# Substitutions in a minibinder against a DUF3077 domain-containing protein

The target is a DUF3077 domain-containing protein.

Target sequence: MSKIVPDPPFPIFVAHEDLSFEDAIASISSLLRCAATTATETAEGLKGAQRDMACSTAHLIDMARTLADRALDCLQPNPTNAP

Starting binder sequence: DEKKEEKLAKKILKKLFEVAEELIEKLEKVGDGPIGKIIDELKEMLHKVPEMSIKEALIKAAIIIVPLTQIISFVLVSSNQ

The predicted pose of the binder on its target:
């Protein structure tokens, strides 16, 4: 008999000291990407002011994601491994 | 370097808080009634984040943005239909 286990909204089940700063920020980038995608897809079905609000929501989230991604680049020992 | 990590973490956390605050403002414009109660609960959760370790605060702040986004999306779709 399988258990009914509600999934957490995100699989960020983390032991506090096993999660590096880089892994934490990568998780944040992933969460923000999912949120931005939700807002973008919502905007596709809307018009006018409601569409603008959904797009603005996606934009705000993407700004935070960009900052997180830049921080990942800065935290890597060799951040230029992406030619 | 841990001081560099702490600087970056605080910058990201500040940005996450700014985004969360902006999303709350958007939800207040489109939401009403029961949504106001949910907004208050999310604000309470957001205000507790700075009392956590930096790693926990970062993750929790980002996690708060997700349900805010889902609720805004739901409200926008519901009001448009």
């Amino acid at each position: 008999m399988s258990k009914i286990v509600p999934d957490p909204p995100f699989p960020i089940f983390v032991a506090h000291e096993d999660l590096s700063f880089e892994d934490a920020i990568a998780s944040i980038s992933s969460l923000l990407r999912c949120a931005a995608t939700t807002a973008t897809e919502t905007a596709e079905g809307l018009k006018g002011a409601q569409r603008d609000m959904a797009c603005s929501t996606a934009h705000l989230i993407d700004m935070a994601r960009t900052l997180a991604d830049r921080a990942l680049d800065c935290l890597q020992p060799n951040p230029t491994n992406a030619p | 370097d841990e001081k560099k990590e702490e600087k970056l973490a605080k910058k990201i956390l500040k940005k996450l808080f700014e985004v969360a605050e902006e999303l709350i403002e958007k939800l207040e414009k489109v939401g009403d009634g029961p949504i106001g109660k949910i907004i208050d609960e999310l604000k309470e959760m957001l205000h507790k984040v700075p009392e956590m370790s930096i790693k926990e605060a970062l993750i929790k702040a980002a996690i708060i943005i997700v349900p805010l986004t889902q609720i805004i999306s739901f409200v926008l779709v519901s009001s448009n239909q």

All structures and binding effects described here are computational predictions, not experimental measurements.

## Design 1: E22K

In silico, the E22K variant's affinity declines sharply relative to the parent sequence, meaning the best design so far (here, the starting binder). Binder E22, in helix 1, rests against target L60, whereas the lysine variant has no reliable bound structure. The substitution reverses a charge, but a contact with uncharged leucine does not explain so large an effect. The parent sequence stays.

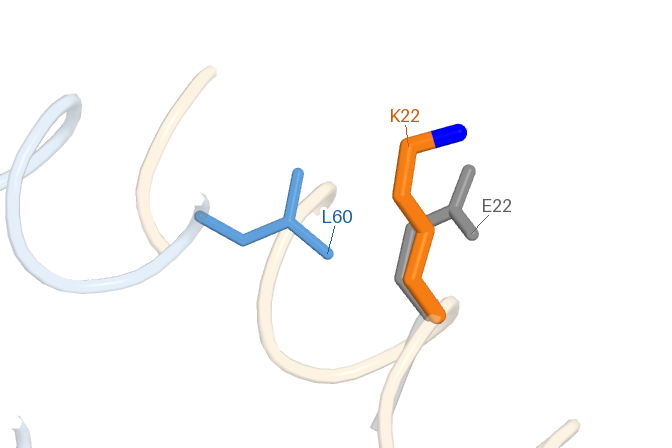
Binder substitution E22K beside target L60, with the old side chain in gray, the new one in orange and the target in blue. Each close-up shows one of several predicted models, with close polar atoms joined by dashes; the description keeps to bonds found in a majority of the models.

## Design 2: E5H, L16P, E22V, I59A

Binding-wise, the E5H/L16P/E22V/I59A variant is predicted to be severely impaired. In the parent sequence, helix 1 residues E5, L16 and E22 meet target F21/L75, L32 and L60, respectively, and I59 in helix 3 meets target I12. The variant cannot be placed with confidence and is discarded. Proline may disrupt helix 1, although its effect is not isolated.

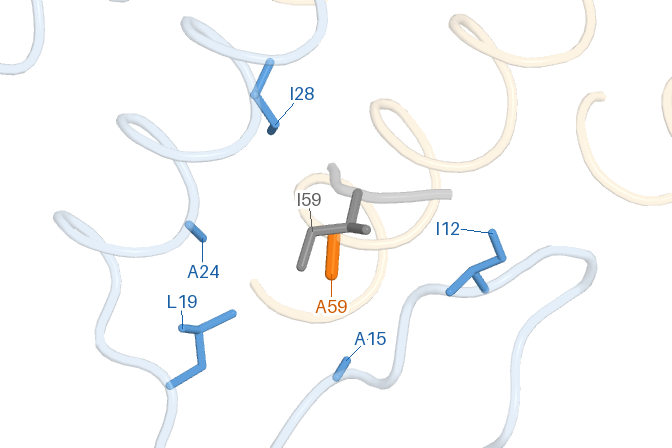
Binder substitution I59A with target I12, A15, L19, A24 and I28.

## Design 3: F17I, E22K, K26Q, S73L

Together, F17I, E22K, K26Q and S73L are predicted to improve binding. In binder helix 3, S73 hydrogen-bonds to target T42; leucine trades that bond for broader packing against target T38, A39, T42 and A54, small residues that plausibly leave room for it. Binder K26 touches target M53 and hydrogen-bonds to S56, whereas Q26 bonds to both S56 and T57. Binder position 17 makes no consistent contact with either side chain.

Binder K22 lies against target L60, so a substitution that is harmful alone is accommodated in this company. No single change can take the credit, and all four enter the parent sequence.

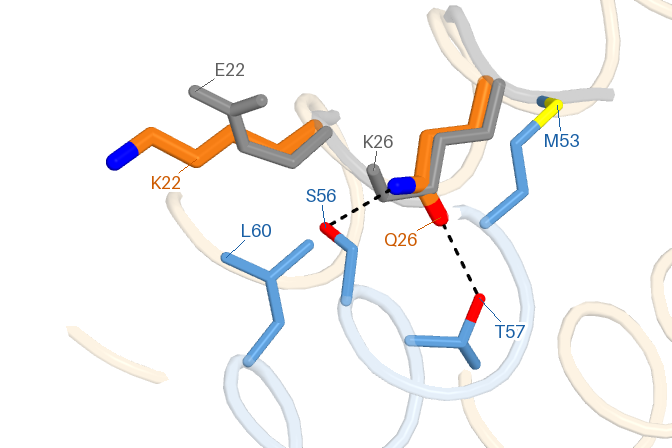
Binder substitutions K26Q and E22K with target M53, S56, T57 and L60.

## Design 4: N80D

The N80D variant's computed affinity is on par with that of the parent sequence. Binder N80, late in helix 3, has no persistent partner, while aspartate reaches target L46. A carboxylate presumably gains little from a leucine neighbor, and N80 is retained.

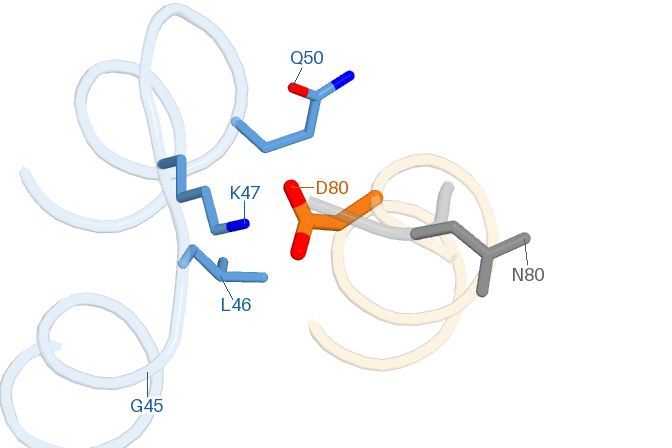
Binder substitution N80D with target G45, L46, K47 and Q50.

## Design 5: K15E, V19L, L23F, K55E

In modelled binding, the K15E/V19L/L23F/K55E variant is greatly impaired. Binder K55 hydrogen-bonds to the backbone of target L19 and lies along L19, S20 and F21. Glutamate, whose charged side chain cannot donate such a bond, keeps none of these contacts. Binder position 15 loses target A64 but keeps L67, position 19 stays on L60, and position 23 moves from T57 to L60.

The binder also shifts, and its Q26 hydrogen bonds disappear. Losing the K55 anchor may contribute, but the substitutions cannot be separated, and none is kept.

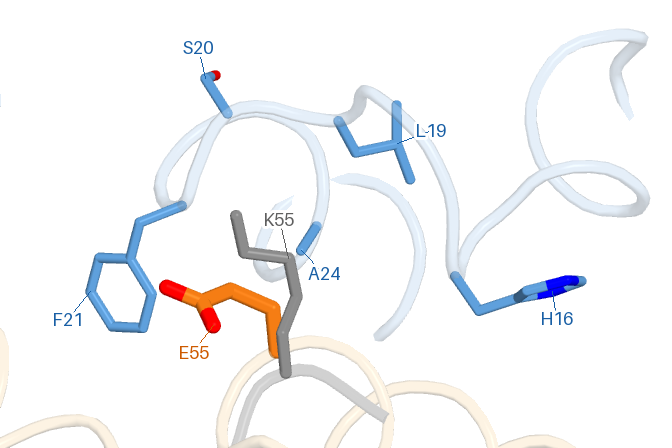
Binder substitution K55E with target H16, L19, S20, F21 and A24.

## Design 6: K11Q, L23I, Q26L, L76K

Combining K11Q, L23I, Q26L and L76K is expected to weaken binding drastically. In the parent sequence, K11 grazes target L67, L23 meets target T57, Q26 bonds to target S56 and T57, and L76 sits against target Q50, M53 and A54. The variant yields no dependable complex and is dropped. Removing a polar group at position 26 or adding charge at the largely nonpolar site of position 76 could be responsible.

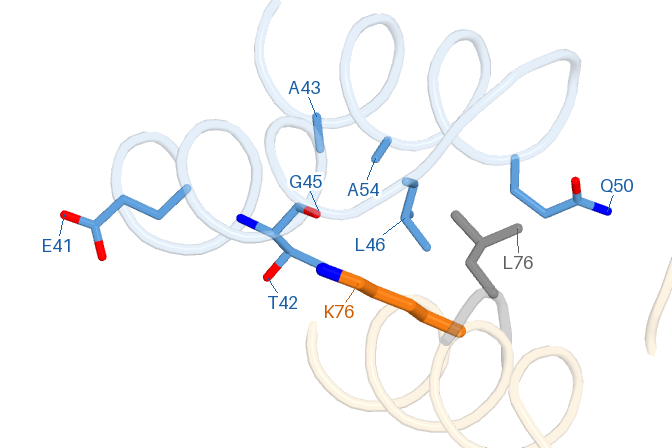
Binder substitution L76K, overlaid on the parent sequence's pose, with target residues including T42, L46, Q50 and A54.

## Design 7: Q26N

In silico, the Q26N variant's affinity roughly matches that of the parent sequence. The shorter amide gives up the hydrogen bonds to target S56 and T57 and leans on M53 instead. Those bonds therefore appear dispensable, or else the new contact offsets their loss. Q26 stays.

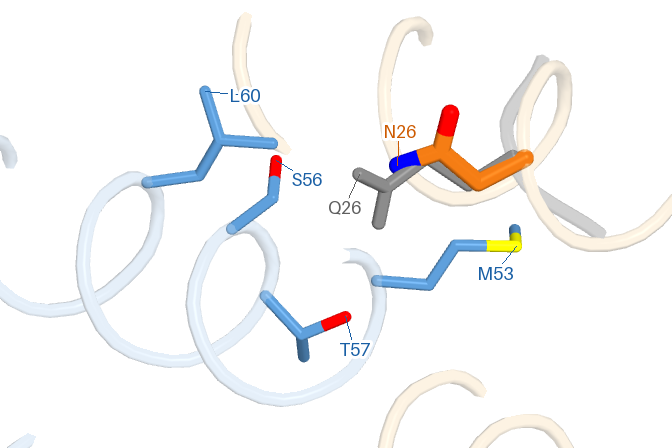
Binder substitution Q26N with target M53, S56, T57 and L60.

## Design 8: P67A

Binding-wise, the P67A variant is predicted to be improved. Neither residue at this helix 3 position holds a contact with the target, but nearby binder T69 gains packing against target A35 and T57. Alanine restores the backbone NH that proline lacks, so a more regular helix may present T69 better. P67A joins the parent sequence.

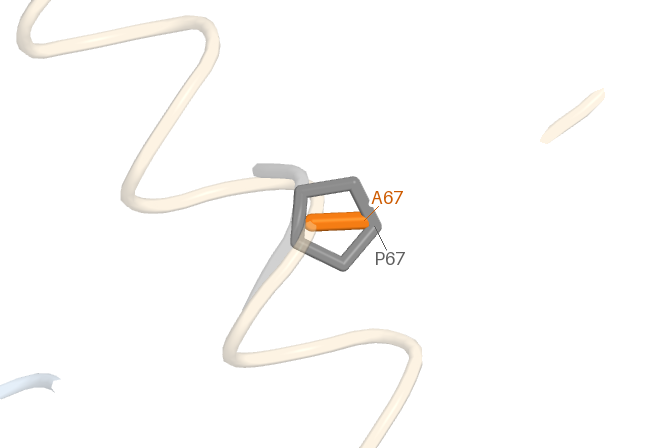
Binder substitution P67A, with no target residue near enough to be drawn.

## Design 9: A9G

A9G has essentially no effect on predicted binding. Without its methyl group, this helix 1 position only brushes target F21, against which alanine packs. Contacts with target L75, A68 and L32 lapse elsewhere, while binder K4 gains a hydrogen bond to the backbone of target C74. These changes may offset one another, and A9 is kept.

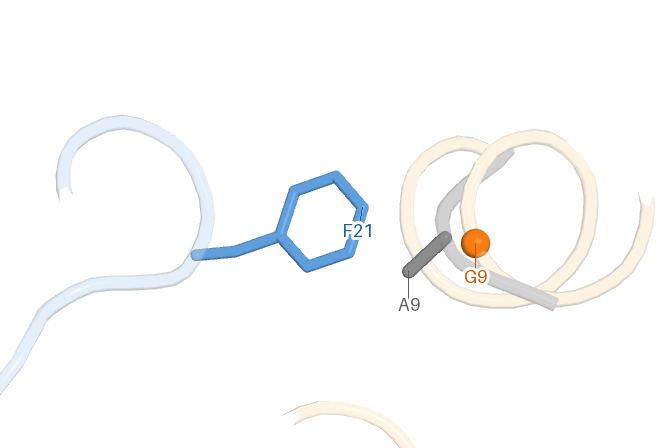
Binder substitution A9G with target F21.

## Design 10: L73F

The L73F variant's modelled affinity falls far below that of the parent sequence. Phenylalanine keeps leucine's target partners, T38, A39, T42 and A54, and adds T57. Elsewhere, binder L76 gains target L46, but binder T69 loses target T57 and binder L16 loses target L32. The rigid ring is probably too bulky for this site and disturbs the surrounding fit. L73 remains.

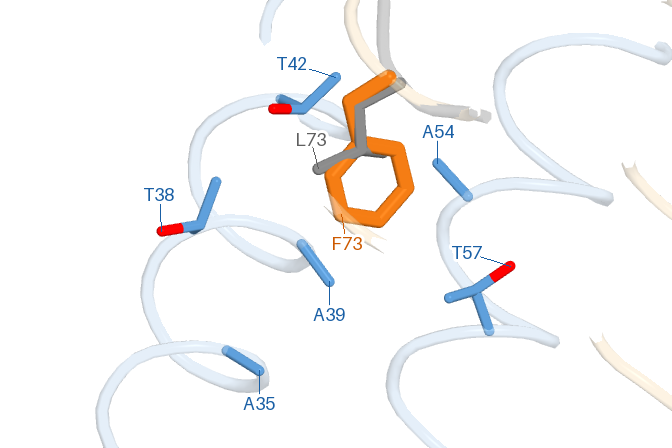
Binder substitution L73F with target A35, T38, A39, T42, A54 and T57.

## Design 11: E56T

In predicted binding, the E56T variant is effectively unchanged. Binder E56, in helix 3, skims target H16, and threonine makes similarly marginal contact with target E17. Binder V66 also loses target L31. Position 56 seems peripheral, and the substitution is not adopted.

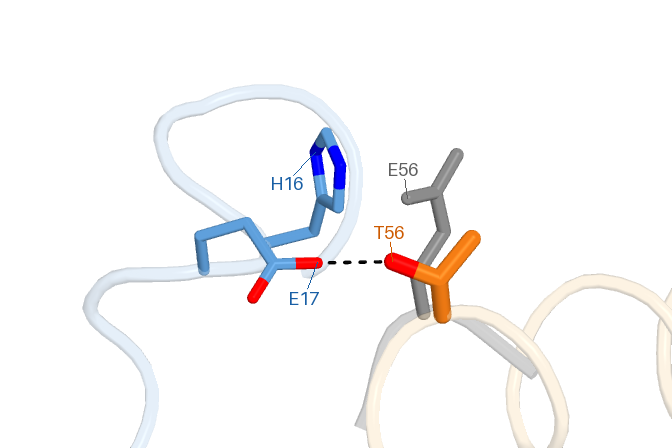
Binder substitution E56T with target H16 and E17.

## Design 12: I12V

I12V is computed to leave binding about the same. Binder I12 nestles among target I25, L67, A68 and A71, while the smaller valine reaches only L67 and A68. Binder V19 and L23 pick up target A64 and L60, respectively, as contacts with target L31, L32 and A35 lapse. The hydrophobic face apparently adjusts to a conservative change. I12 is retained.

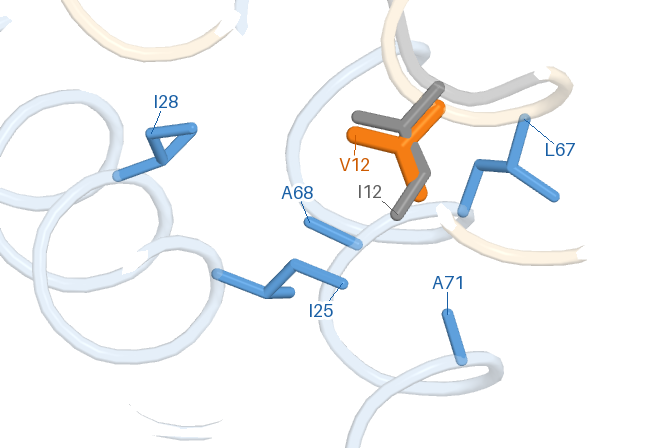
Binder substitution I12V with target I25, I28, L67, A68 and A71.

## Design 13: E5I

In silico, the E5I variant's affinity is level with that of the parent sequence. Both side chains lie against target F21 and L75. The methylene groups of glutamate may already supply the nonpolar contact this site can use, and E5 stays.

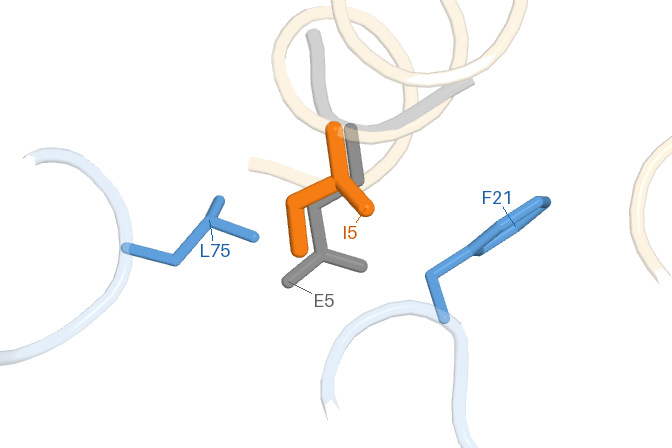
Binder substitution E5I with target F21 and L75.

## Design 14: I12D, K15T, L16F, S53I

Binding of the I12D/K15T/L16F/S53I variant is predicted to be heavily impaired. In the parent sequence, I12, K15 and L16 together cover target I25, L32, A64, L67, A68 and A71, while binder loop residue S53 has no regular partner. No trustworthy bound arrangement emerges, and the variant is set aside. Burying aspartate in this hydrophobic patch is a likely cost, though the other substitutions may share the blame.

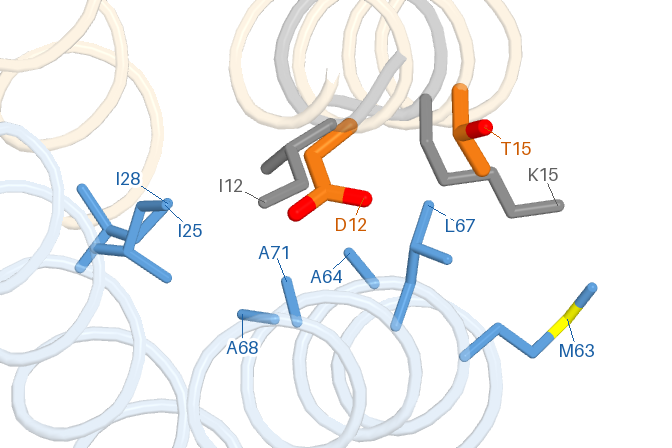
Binder substitutions I12D and K15T, overlaid on the parent sequence's pose, with target residues including I25, A64, L67, A68 and A71.

## Design 15: I63K

I63K improves predicted binding. Binder I63, in helix 3, contacts target F10, whereas lysine only grazes target L31; binder I59 also loses target A24. The contacts do not explain the gain, although a flexible, charged side chain might suit a partly exposed position. I63K is carried into the parent sequence.

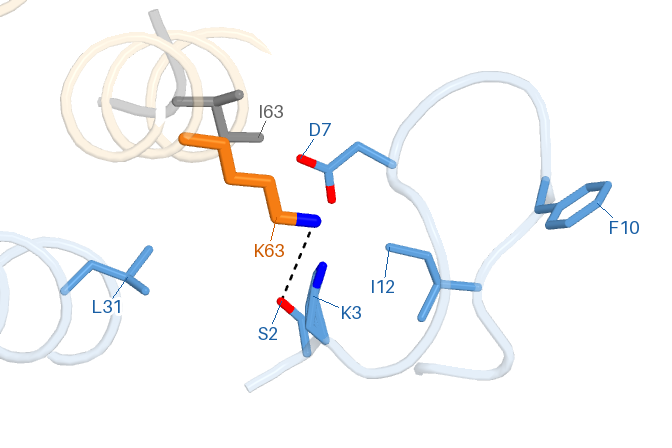
Binder substitution I63K with target S2, K3, D7, F10, I12 and L31.

## Design 16: N80D

The N80D variant's computed affinity is comparable to that of the updated parent sequence. Here asparagine and aspartate both touch target L46, and binder I59 regains target A24. As in design 4, the added charge seems to matter little, and N80 is kept.

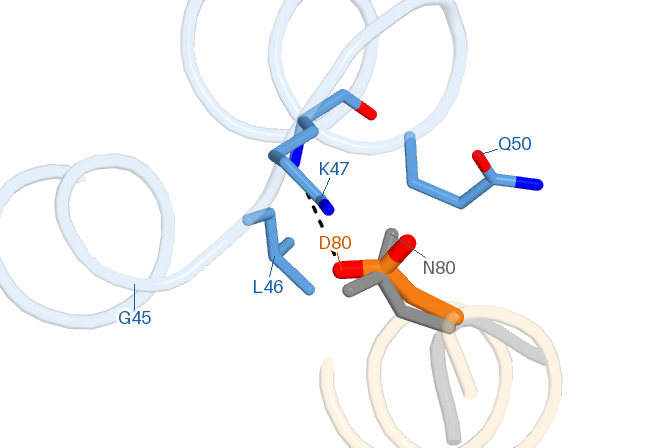
Binder substitution N80D beside target G45, L46, K47 and Q50.

## Design 17: E5Y, K22V, L23F, E56N

Binding-wise, the E5Y/K22V/L23F/E56N variant is modelled as about unchanged. Binder Y5 keeps target F21 and L75, F23 adds target I61 to T57 and L60, and N56 adds a hydrogen bond to target H16. Against this, binder V22 nearly leaves target L60, and binder V30 loses target M53. Gains and losses may cancel, and the parent sequence stands. L23F, also present in design 5, is thus tolerated in at least one setting.

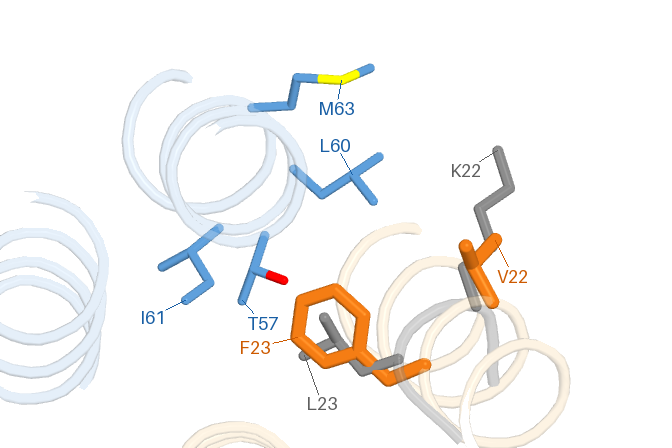
Binder substitutions L23F and K22V with target T57, L60, I61 and M63.

## Design 18: E5M, I12M, V19M, T69L

Jointly, E5M, I12M, V19M and T69L greatly weaken predicted binding. In the parent sequence, E5 meets target F21 and L75; I12 meets target I25, L67 and A68; V19 meets target L60; and T69 meets target A35, T57 and I61. The variant has no convincing bound structure and is rejected. Longer side chains at positions 12, 19 and 69 may overfill the interface, but no single cause is established.

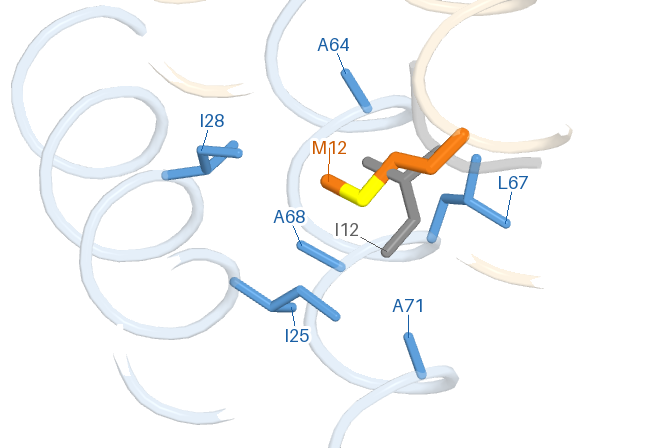
Binder substitution I12M with target I25, I28, A64, L67, A68 and A71.

## The resulting binder

Design 15 is the best overall, with predicted binding far better than that of the starting binder. It carries F17I, E22K, K26Q, I63K, P67A and S73L, and its interface is modelled with confidence.

Final binder sequence: DEKKEEKLAKKILKKLIEVAEKLIEQLEKVGDGPIGKIIDELKEMLHKVPEMSIKEALIKAAKIIVALTQIILFVLVSSNQ

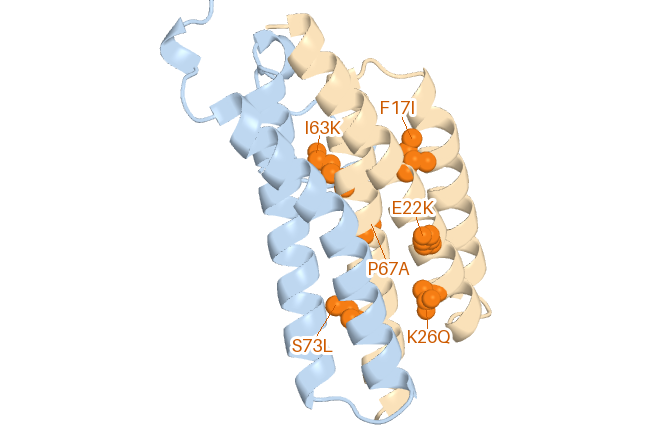
The final complex, with the target in pale blue, the binder in pale orange and side chains that differ from the start as orange spheres.

## What this target wants from a binder

The predictions favor two helices presenting a largely nonpolar face of moderately sized side chains. On binder helix 1, L8, I12, L16, V19 and L23 cover a target surface that includes I25, L32, T57, L60, L67 and L75. On binder helix 3, I54, L58, A62, I65 and V66 meet target F21, I28, L31 and L32, and the compact T69 fits among target A35, T57 and I61. Binder L73 and L76 continue this face toward target T42, M53 and A54, with leucine strongly preferred to phenylalanine at position 73.

Among polar contacts, the hydrogen bond from binder K55 to the backbone of target L19 persists and looks worth preserving, although it is never tested alone. The bonds from binder Q26 appear optional and are absent from the final interface. Single substitutions favor alanine over proline at binder position 67 and lysine over isoleucine at 63, so residues with little direct contact also matter. Binder positions 5, 56 and 80 accept the single changes tried without predicted benefit.

The predictions argue most directly against aromatic bulk at binder position 73. Less certainly, because the evidence comes from combined substitutions, they discourage proline within helix 1, charge at positions 12 and 76, charge reversal at 55, and lengthening several central side chains at once. E22K, strongly unfavorable alone yet present in the best design, shows that each substitution must be judged in the sequence that carries it.